How does a nanobody hold on to a mostly helical surface where acidic, basic and oily side chains lie close together? Any polar group it covers must give up water and find a new partner. The target here is an NHLP leader peptide family protein from Gammaproteobacteria. All structures and binding effects below are computed, and none has been measured.

Target sequence: MPLHENWQKMSSELHRVIAQAWLEPDFAEKLKKDPKTTITEFTNGDVFFAEGERVEVDATTFSWRIVQAQDNPLEAVTVIPVPPKPADVTTEELKQWAEEDNGEFSRRFKASCC

Starting nanobody: QVQLQESGGGLVQAGGSLRLSCAASERTFSTYGMGWFRQGPGKEREFAAAITSTGGSTYYADSVKGRFTISRDNDKNTVYLQMNSLKPDDTAVYYCAAGRYPKRSTLRNPELYTYWGQGTQVTVSS

Backbone model:
Amino acid sequence: MPLHENWQKMSSELHRVIAQAWLEPDFAEKLKKDPKTTITEFTNGDVFFAEGERVEVDATTFSWRIVQAQDNPLEAVTVIPVPPKPADVTTEELKQWAEEDNGEFSRRFKASCC
Amino acid sequence: QVQLQESGGGLVQAGGSLRLSCAASERTFSTYGMGWFRQGPGKEREFAAAITSTGGSTYYADSVKGRFTISRDNDKNTVYLQMNSLKPDDTAVYYCAAGRYPKRSTLRNPELYTYWGQGTQVTVSS
Repeated sequence: MPLHENWQKMSSELHRVIAQAWLEPDFAEKLKKDPKTTITEFTNGDVFFAEGERVEVDATTFSWRIVQAQDNPLEAVTVIPVPPKPADVTTEELKQWAEEDNGEFSRRFKASCC
Repeated sequence: QVQLQESGGGLVQAGGSLRLSCAASERTFSTYGMGWFRQGPGKEREFAAAITSTGGSTYYADSVKGRFTISRDNDKNTVYLQMNSLKPDDTAVYYCAAGRYPKRSTLRNPELYTYWGQGTQVTVSS
């Protein structure tokens, strides 16, 4: 299953989602309440989730991950990182990243997977 | 369910100016990127100008760059195309189009836009 192509596209779209959430509080609230619908709409379907897929938002990390559900170890949960907005990011930078990831997001907020 | 209505077209002499308007029937207009496309006689429809939903970026076809300016007024749910230094080659039906949350790189692609106006004729005489 060639999932590697989707990871790059999904990562780039996720950066746009995070930037939009930092830019617009109403979007951030929608994302928290219903991440599947919000992400699918924002990305015009380029990122979508299975009907029964569990998706949660985590404000403490930059890492997208798939974990076991605590209440059912046979289920997976996709965890979407939406960390707090950094103090030194400008509104203009946020608009640019929400419109399209240009690689600056990754360089600046590279997930230290460690 | 978004209705778009263009206005401001007409006949103008070369070197003249026109301002097109496109009014949208949508309360969440600020989530839409807006584009202007045009189709000249016997030609395919082509991209003219676009503006992102945030208003942070504008884009123009090379043939209109420096002469046309796209802008938006979210309070009035309206996008504008100011056309200066008009040439006979600018003669076309101009279409307004709307697409939700478009990426910057796809704003020139008409397939991104879900809603289209009926068009307004611009005729530039010599």

Numbering runs sequentially along each chain, without an antibody scheme. Mutations are always in the binder, and the residues they contact are the target's.

What happens to predicted affinity when S57I+R100K is introduced? In CDR2, S57 hydrogen-bonds to Q96 and E99. In CDR3, R100 forms a salt bridge with E41 and a backbone hydrogen bond with N44, close to the like-charged K30.

Affinity is predicted to fall, and the candidate has no reliable pose. Isoleucine lacks serine's hydroxyl and lysine has a different reach from arginine, so either could be responsible.

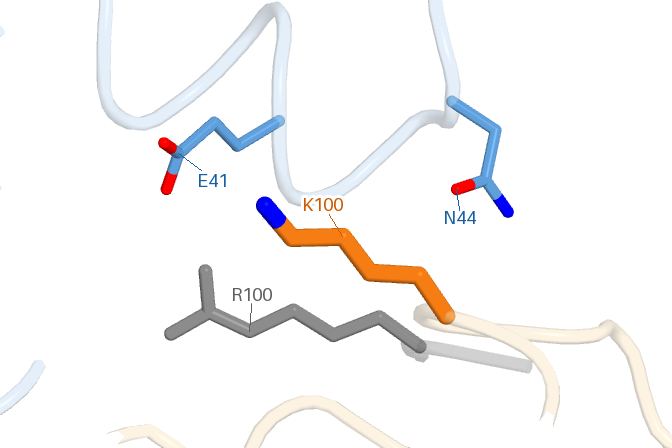
R100K near target E41 and N44, with old side chains gray, new ones orange and target residues blue. Dashes in these pictures mark polar contacts in a single prediction; only those that persist from model to model count as bonds in the text.

Does R100M+Y101R compromise recognition? Next to the charged R100, the binder's Y101 rests against F42 and makes a backbone hydrogen bond with N44.

Yes, predicted recognition suffers, and the docking is uncertain. Losing a salt bridge and replacing an aromatic ring with a charge are both plausible costs.

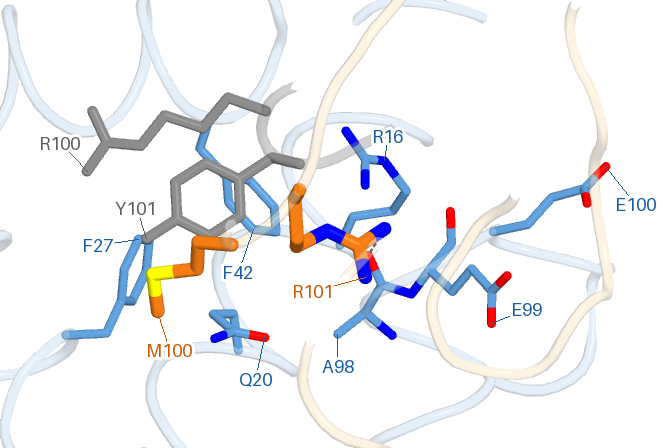
R100M+Y101R with target residues including R16, F27 and F42.

True or false: relative to the starting design, G56Y+S105A would favor binding. G56 in CDR2 only grazes K95, Q96 and E99, while S105 in CDR3 hydrogen-bonds to E100.

False; it is predicted to disfavor binding, with no dependable pose. Tyrosine may crowd the loop, or alanine may leave the acid short of a partner.

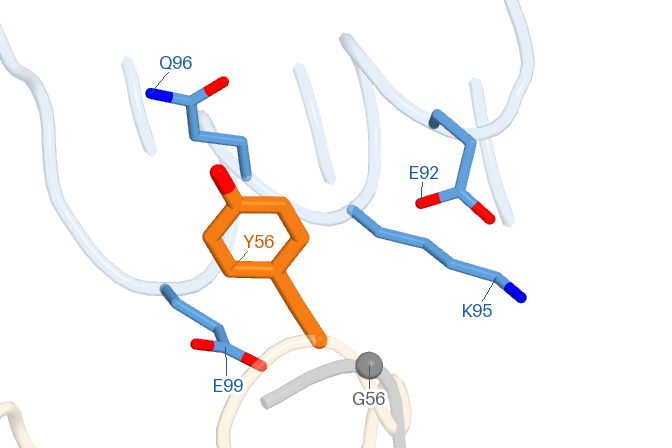
G56Y beside target E92, K95, Q96 and E99.

Would T52R+Y101V tighten or loosen the grip? T52 in CDR2 lies against E99 and hydrogen-bonds to it, and Y101 leans on F42.

Loosen it, by prediction, leaving the placement unclear. Arginine may be too long for this spot despite its complementary charge, and valine offers F42 less surface.

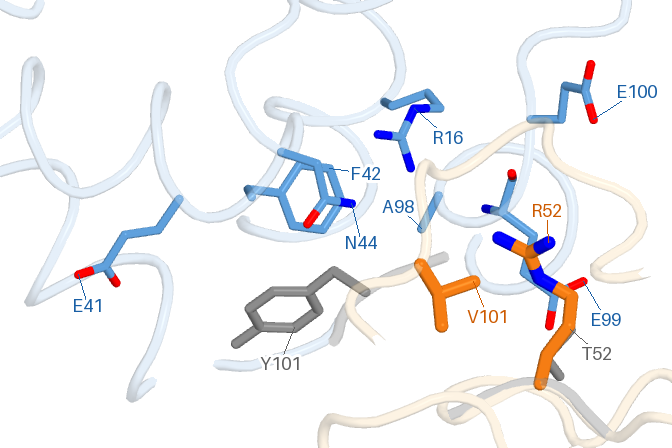
T52R+Y101V laid onto the earlier design's pose, near target F42 and E99.

Is K103N a stronger binder, a weaker binder or no change? K103 in CDR3 lies along E13 and R16, forming a salt bridge with E13.

A weaker binder, as modelled, with no trustworthy pose. Asparagine is short and uncharged, so the lost ion pair is a likely cause.

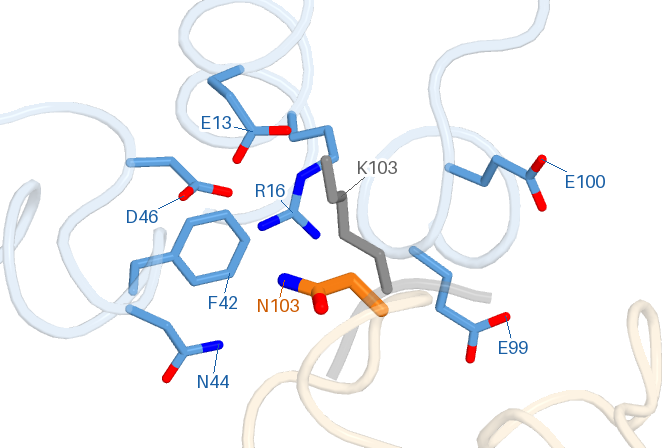
K103N with target residues including E13, R16 and D46.

Is K103H, which replaces the same partner of E13, a neutral change?

No, it is predicted to be detrimental, and the pose is again unresolved. Histidine is mostly uncharged at neutral pH, so both substitutions suggest a need for lysine's reach and charge.

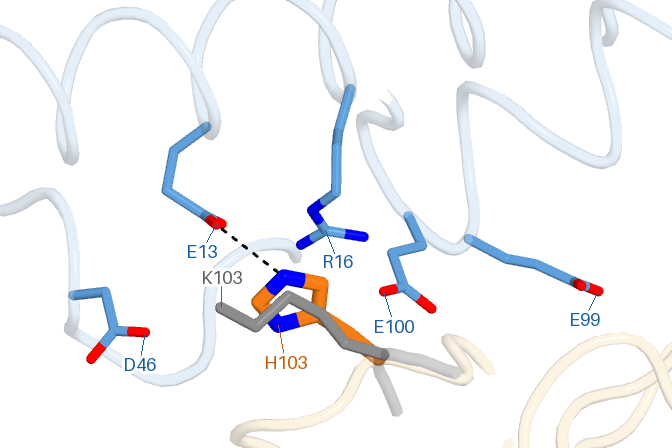
K103H with target residues including E13, R16 and E100.

What happens to affinity with S57T+R104L? S57 bonds to Q96 and E99. R104 in CDR3 forms a salt bridge with E99, hydrogen-bonds to Q96 and E100, and lies against both glutamates.

Predicted affinity falls, with no clear docking. Leucine cannot supply arginine's side-chain bonds, though threonine's extra methyl may also matter. The starting sequence remains the best design so far.

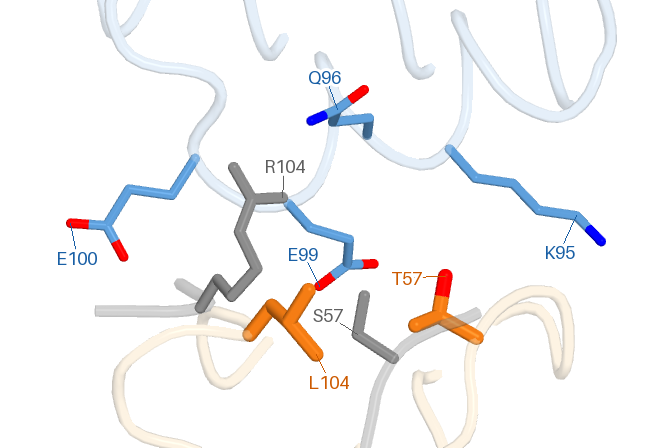
S57T+R104L beside target K95, Q96, E99 and E100.

Does T52S+T54L compromise recognition? Both CDR2 threonines hydrogen-bond to E99, with T52 also pressing against it and T54 against K95.

No, predicted recognition improves, and both mutations are kept. S52 retains its hydrogen bond, while L54 gives up its own and stays against K95. Elsewhere, R100 loses its salt bridge with E41 and K103 its packing on E13. Leucine may suit the greasy stem of K95, but the contacts alone do not explain the gain.

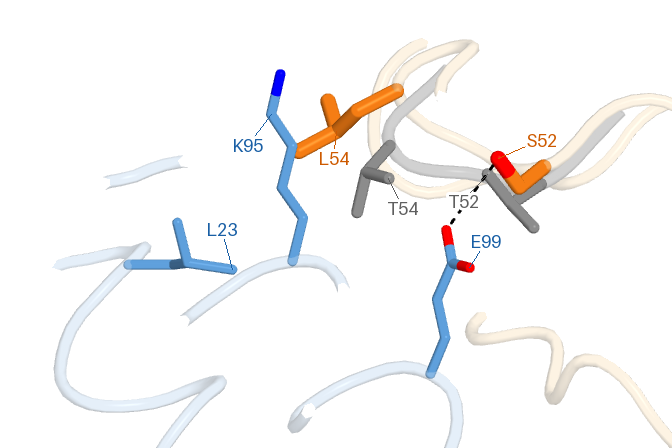
T52S+T54L near target L23, K95 and E99.

True or false: P102V+T106R would favor binding over the best design so far. In CDR3, P102 just brushes R16 and E99, and T106 has no lasting contact.

True, by prediction, and both are carried forward. V102 only skims N44, but R106 forms a salt bridge with D46, despite the nearby positive K9. L54 gains packing and a backbone bond with E99, and K103 settles back against E13, while the bonds from S57 to E99 and Y101 to N44 disappear. The new ion pair may help, as may freeing the backbone from proline.

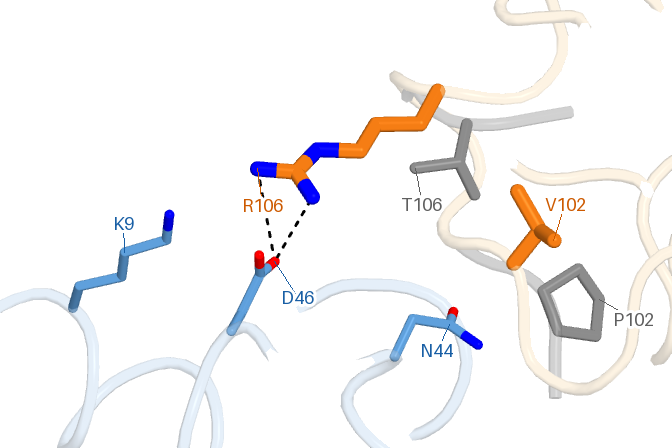
P102V+T106R near target K9, N44 and D46.

Would Y101H+R106M tighten or loosen the grip? Y101 sits against F42, and R106 pairs with D46.

It is predicted to loosen it greatly, with no credible pose. A smaller, more polar ring and the loss of a positive charge could each contribute.

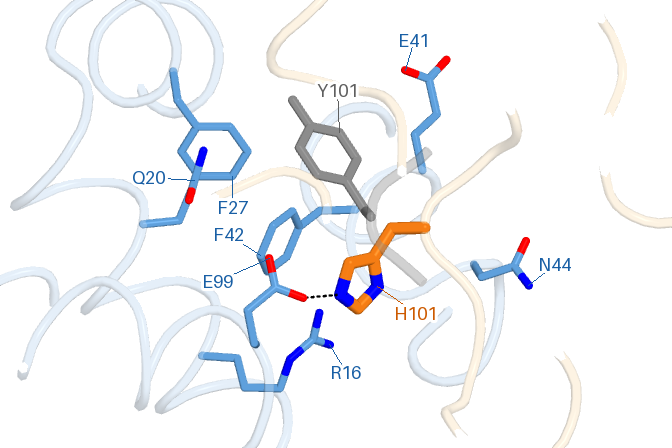
Y101H with target residues including R16, F27 and F42.

Sort Y101M+K103H as stronger, weaker or unchanged. Y101 contacts F42, while K103 pairs with E13 and also lies against R16 and E100.

Far weaker, as computed, and it cannot be placed reliably. K103H was already unfavorable alone, so methionine's share of the loss is unknown.

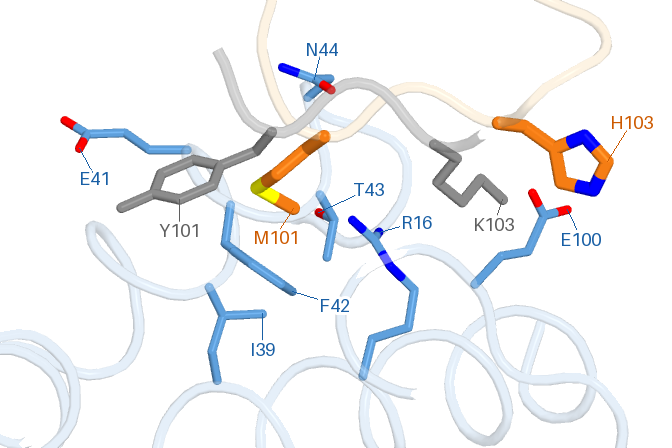
Y101M+K103H laid onto the earlier design's pose, near target R16, F42 and E100.

Is R100K+R104L neutral for binding? R100 now bonds to N44 through the backbone and sits near K30. R104 keeps its salt bridge with E99 and hydrogen bonds to Q96 and E100.

No, it is predicted to be highly detrimental. K100 regains the salt bridge with E41. L104 still lies against E99 and E100 and makes a backbone bond with E99, but arginine's salt bridge and other bonds are gone. Putting an oily group against two acids is the likelier problem, although neither mutation is tested alone.

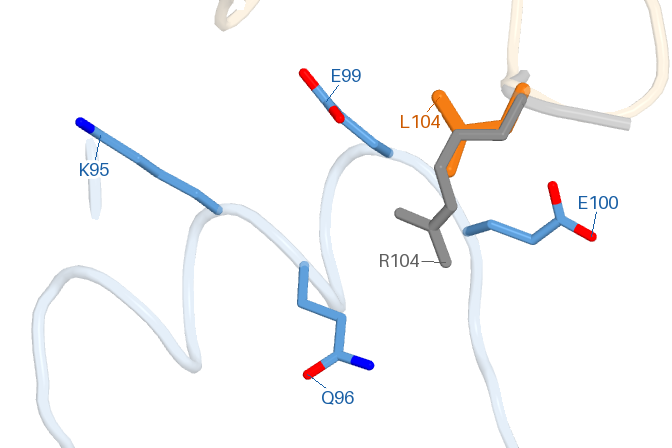
R104L beside target K95, Q96, E99 and E100.

What happens to affinity when G55V is introduced? G55 in CDR2 offers only a backbone hydrogen bond with E99.

Predicted affinity rises, making this the best design so far. V55 keeps that bond and nestles against K95, Q96 and E99, while the binder's S53 gains a backbone bond with E99. Valine probably fills empty space along the target helix and may steady the loop.

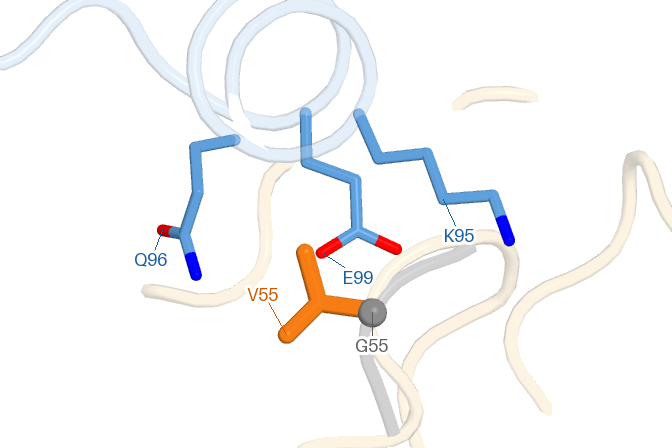
G55V beside target K95, Q96 and E99.

Does V55L compromise recognition? V55 touches K95, Q96 and E99, with a backbone bond to the last.

No, predicted recognition is about the same, and valine stays. Leucine makes the same contacts, though S53 loses its side-chain bond to E99. The extra carbon apparently adds little.

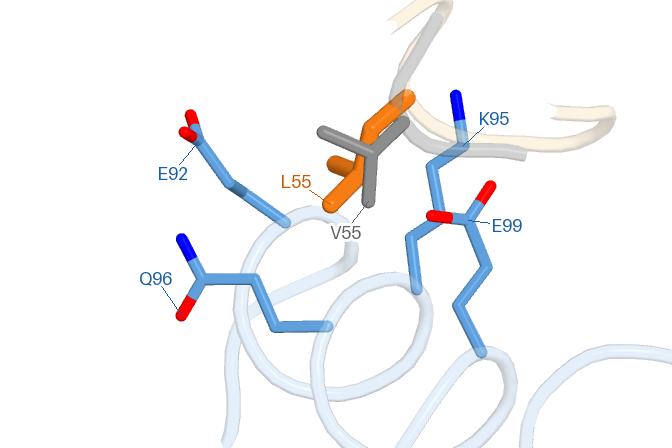
V55L near target E92, K95, Q96 and E99.

True or false: V55L+Y101N would favor binding. V55 lies along the helix at K95, Q96 and E99, while Y101 contacts F42 and now has a backbone bond with R16.

False; it is predicted to disfavor binding. L55 keeps valine's contacts, and N101 keeps tyrosine's while adding a backbone bond with N44. K103 gains a salt bridge with D46, but the bonds from S53 to E99 and R104 to Q96 are lost. Since V55L alone changes little, Y101N is the likely cause, perhaps because a small amide covers F42 less well than a ring.

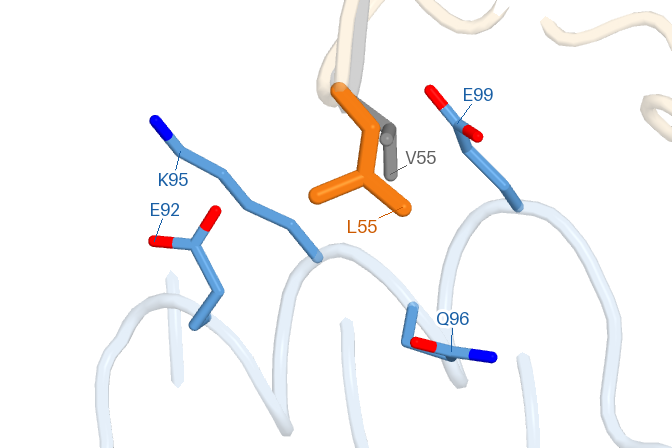
V55L with nearby target E92, K95, Q96 and E99.

Would S53A+V55L tighten or loosen the grip? S53 in CDR2 makes both side-chain and backbone bonds with E99, which V55 touches along with K95 and Q96.

Neither, the prediction suggests, so the pair is not kept. A53 retains the backbone bond and L55 the packing, while R104 loses its salt bridge with E99. The hydroxyl at 53 seems dispensable, and that salt bridge may be only part of what R104 contributes.

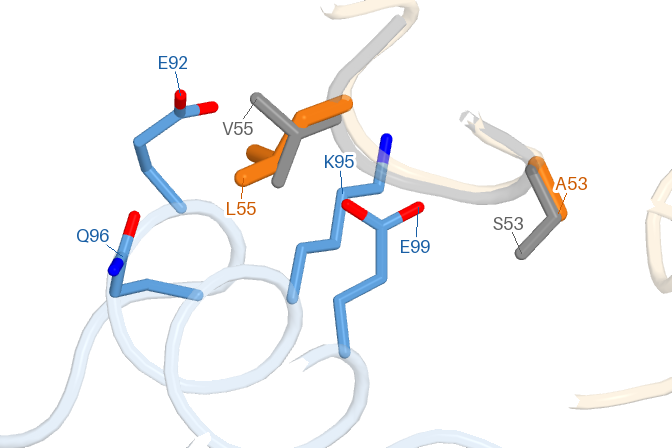
S53A+V55L near target E92, K95, Q96 and E99.

Is L54T+V55I stronger, weaker or unchanged? L54 now rests against L23, K95 and E99, and V55 against K95, Q96 and E99.

Weaker, by prediction. I55 matches valine's contacts, but T54 no longer reaches L23. S53 loses both bonds with E99, and R104 its salt bridge. The lost hydrophobic contact is a plausible cause, though isoleucine could also shift the loop.

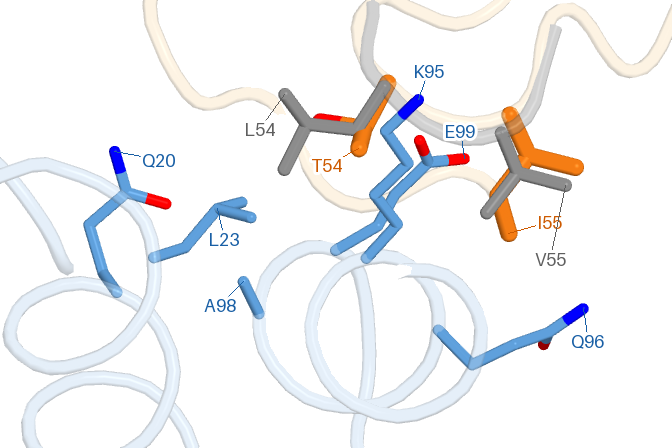
L54T+V55I with target residues including L23, K95 and E99.

The best design overall carries T52S+T54L+G55V+P102V+T106R. It is predicted to bind far better than the starting nanobody, with a confidently modelled interface.

Final sequence: QVQLQESGGGLVQAGGSLRLSCAASERTFSTYGMGWFRQGPGKEREFAAAISSLVGSTYYADSVKGRFTISRDNDKNTVYLQMNSLKPDDTAVYYCAAGRYVKRSRLRNPELYTYWGQGTQVTVSS

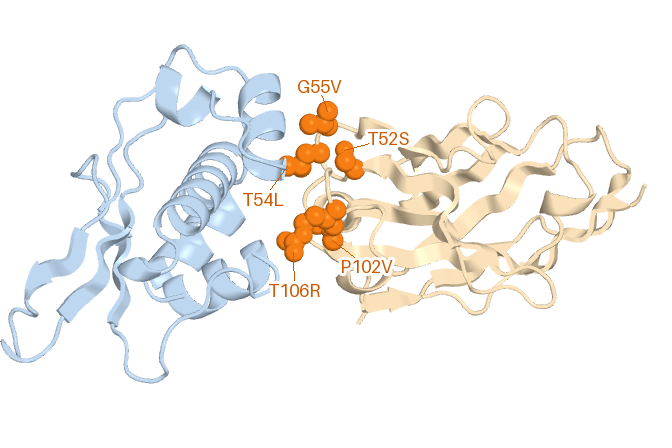
The final complex, with the target pale blue, the binder pale orange and side chains that differ from the start as orange spheres.

What does this target want from a binder? In CDR2, the predictions favor a small hydroxyl at 52 and backbone hydrogen bonds around the target's E99, with leucine at 54 reaching L23 and valine or leucine at 55 against K95, Q96 and E99. Position 53 tolerates alanine.

In CDR3, they favor tyrosine at 101 against F42 and long, positive side chains facing the acids: K103 for E13, R104 for E99 and E100, and R106 for D46. R100 and S105 add hydrogen bonds to N44 and E100. The clearest things to avoid are shortening and neutralizing K103 or exchanging Y101 for a small polar residue. Leucine at 104 and bulk at 52 or 56 also look unfavorable, though these appear only alongside other mutations.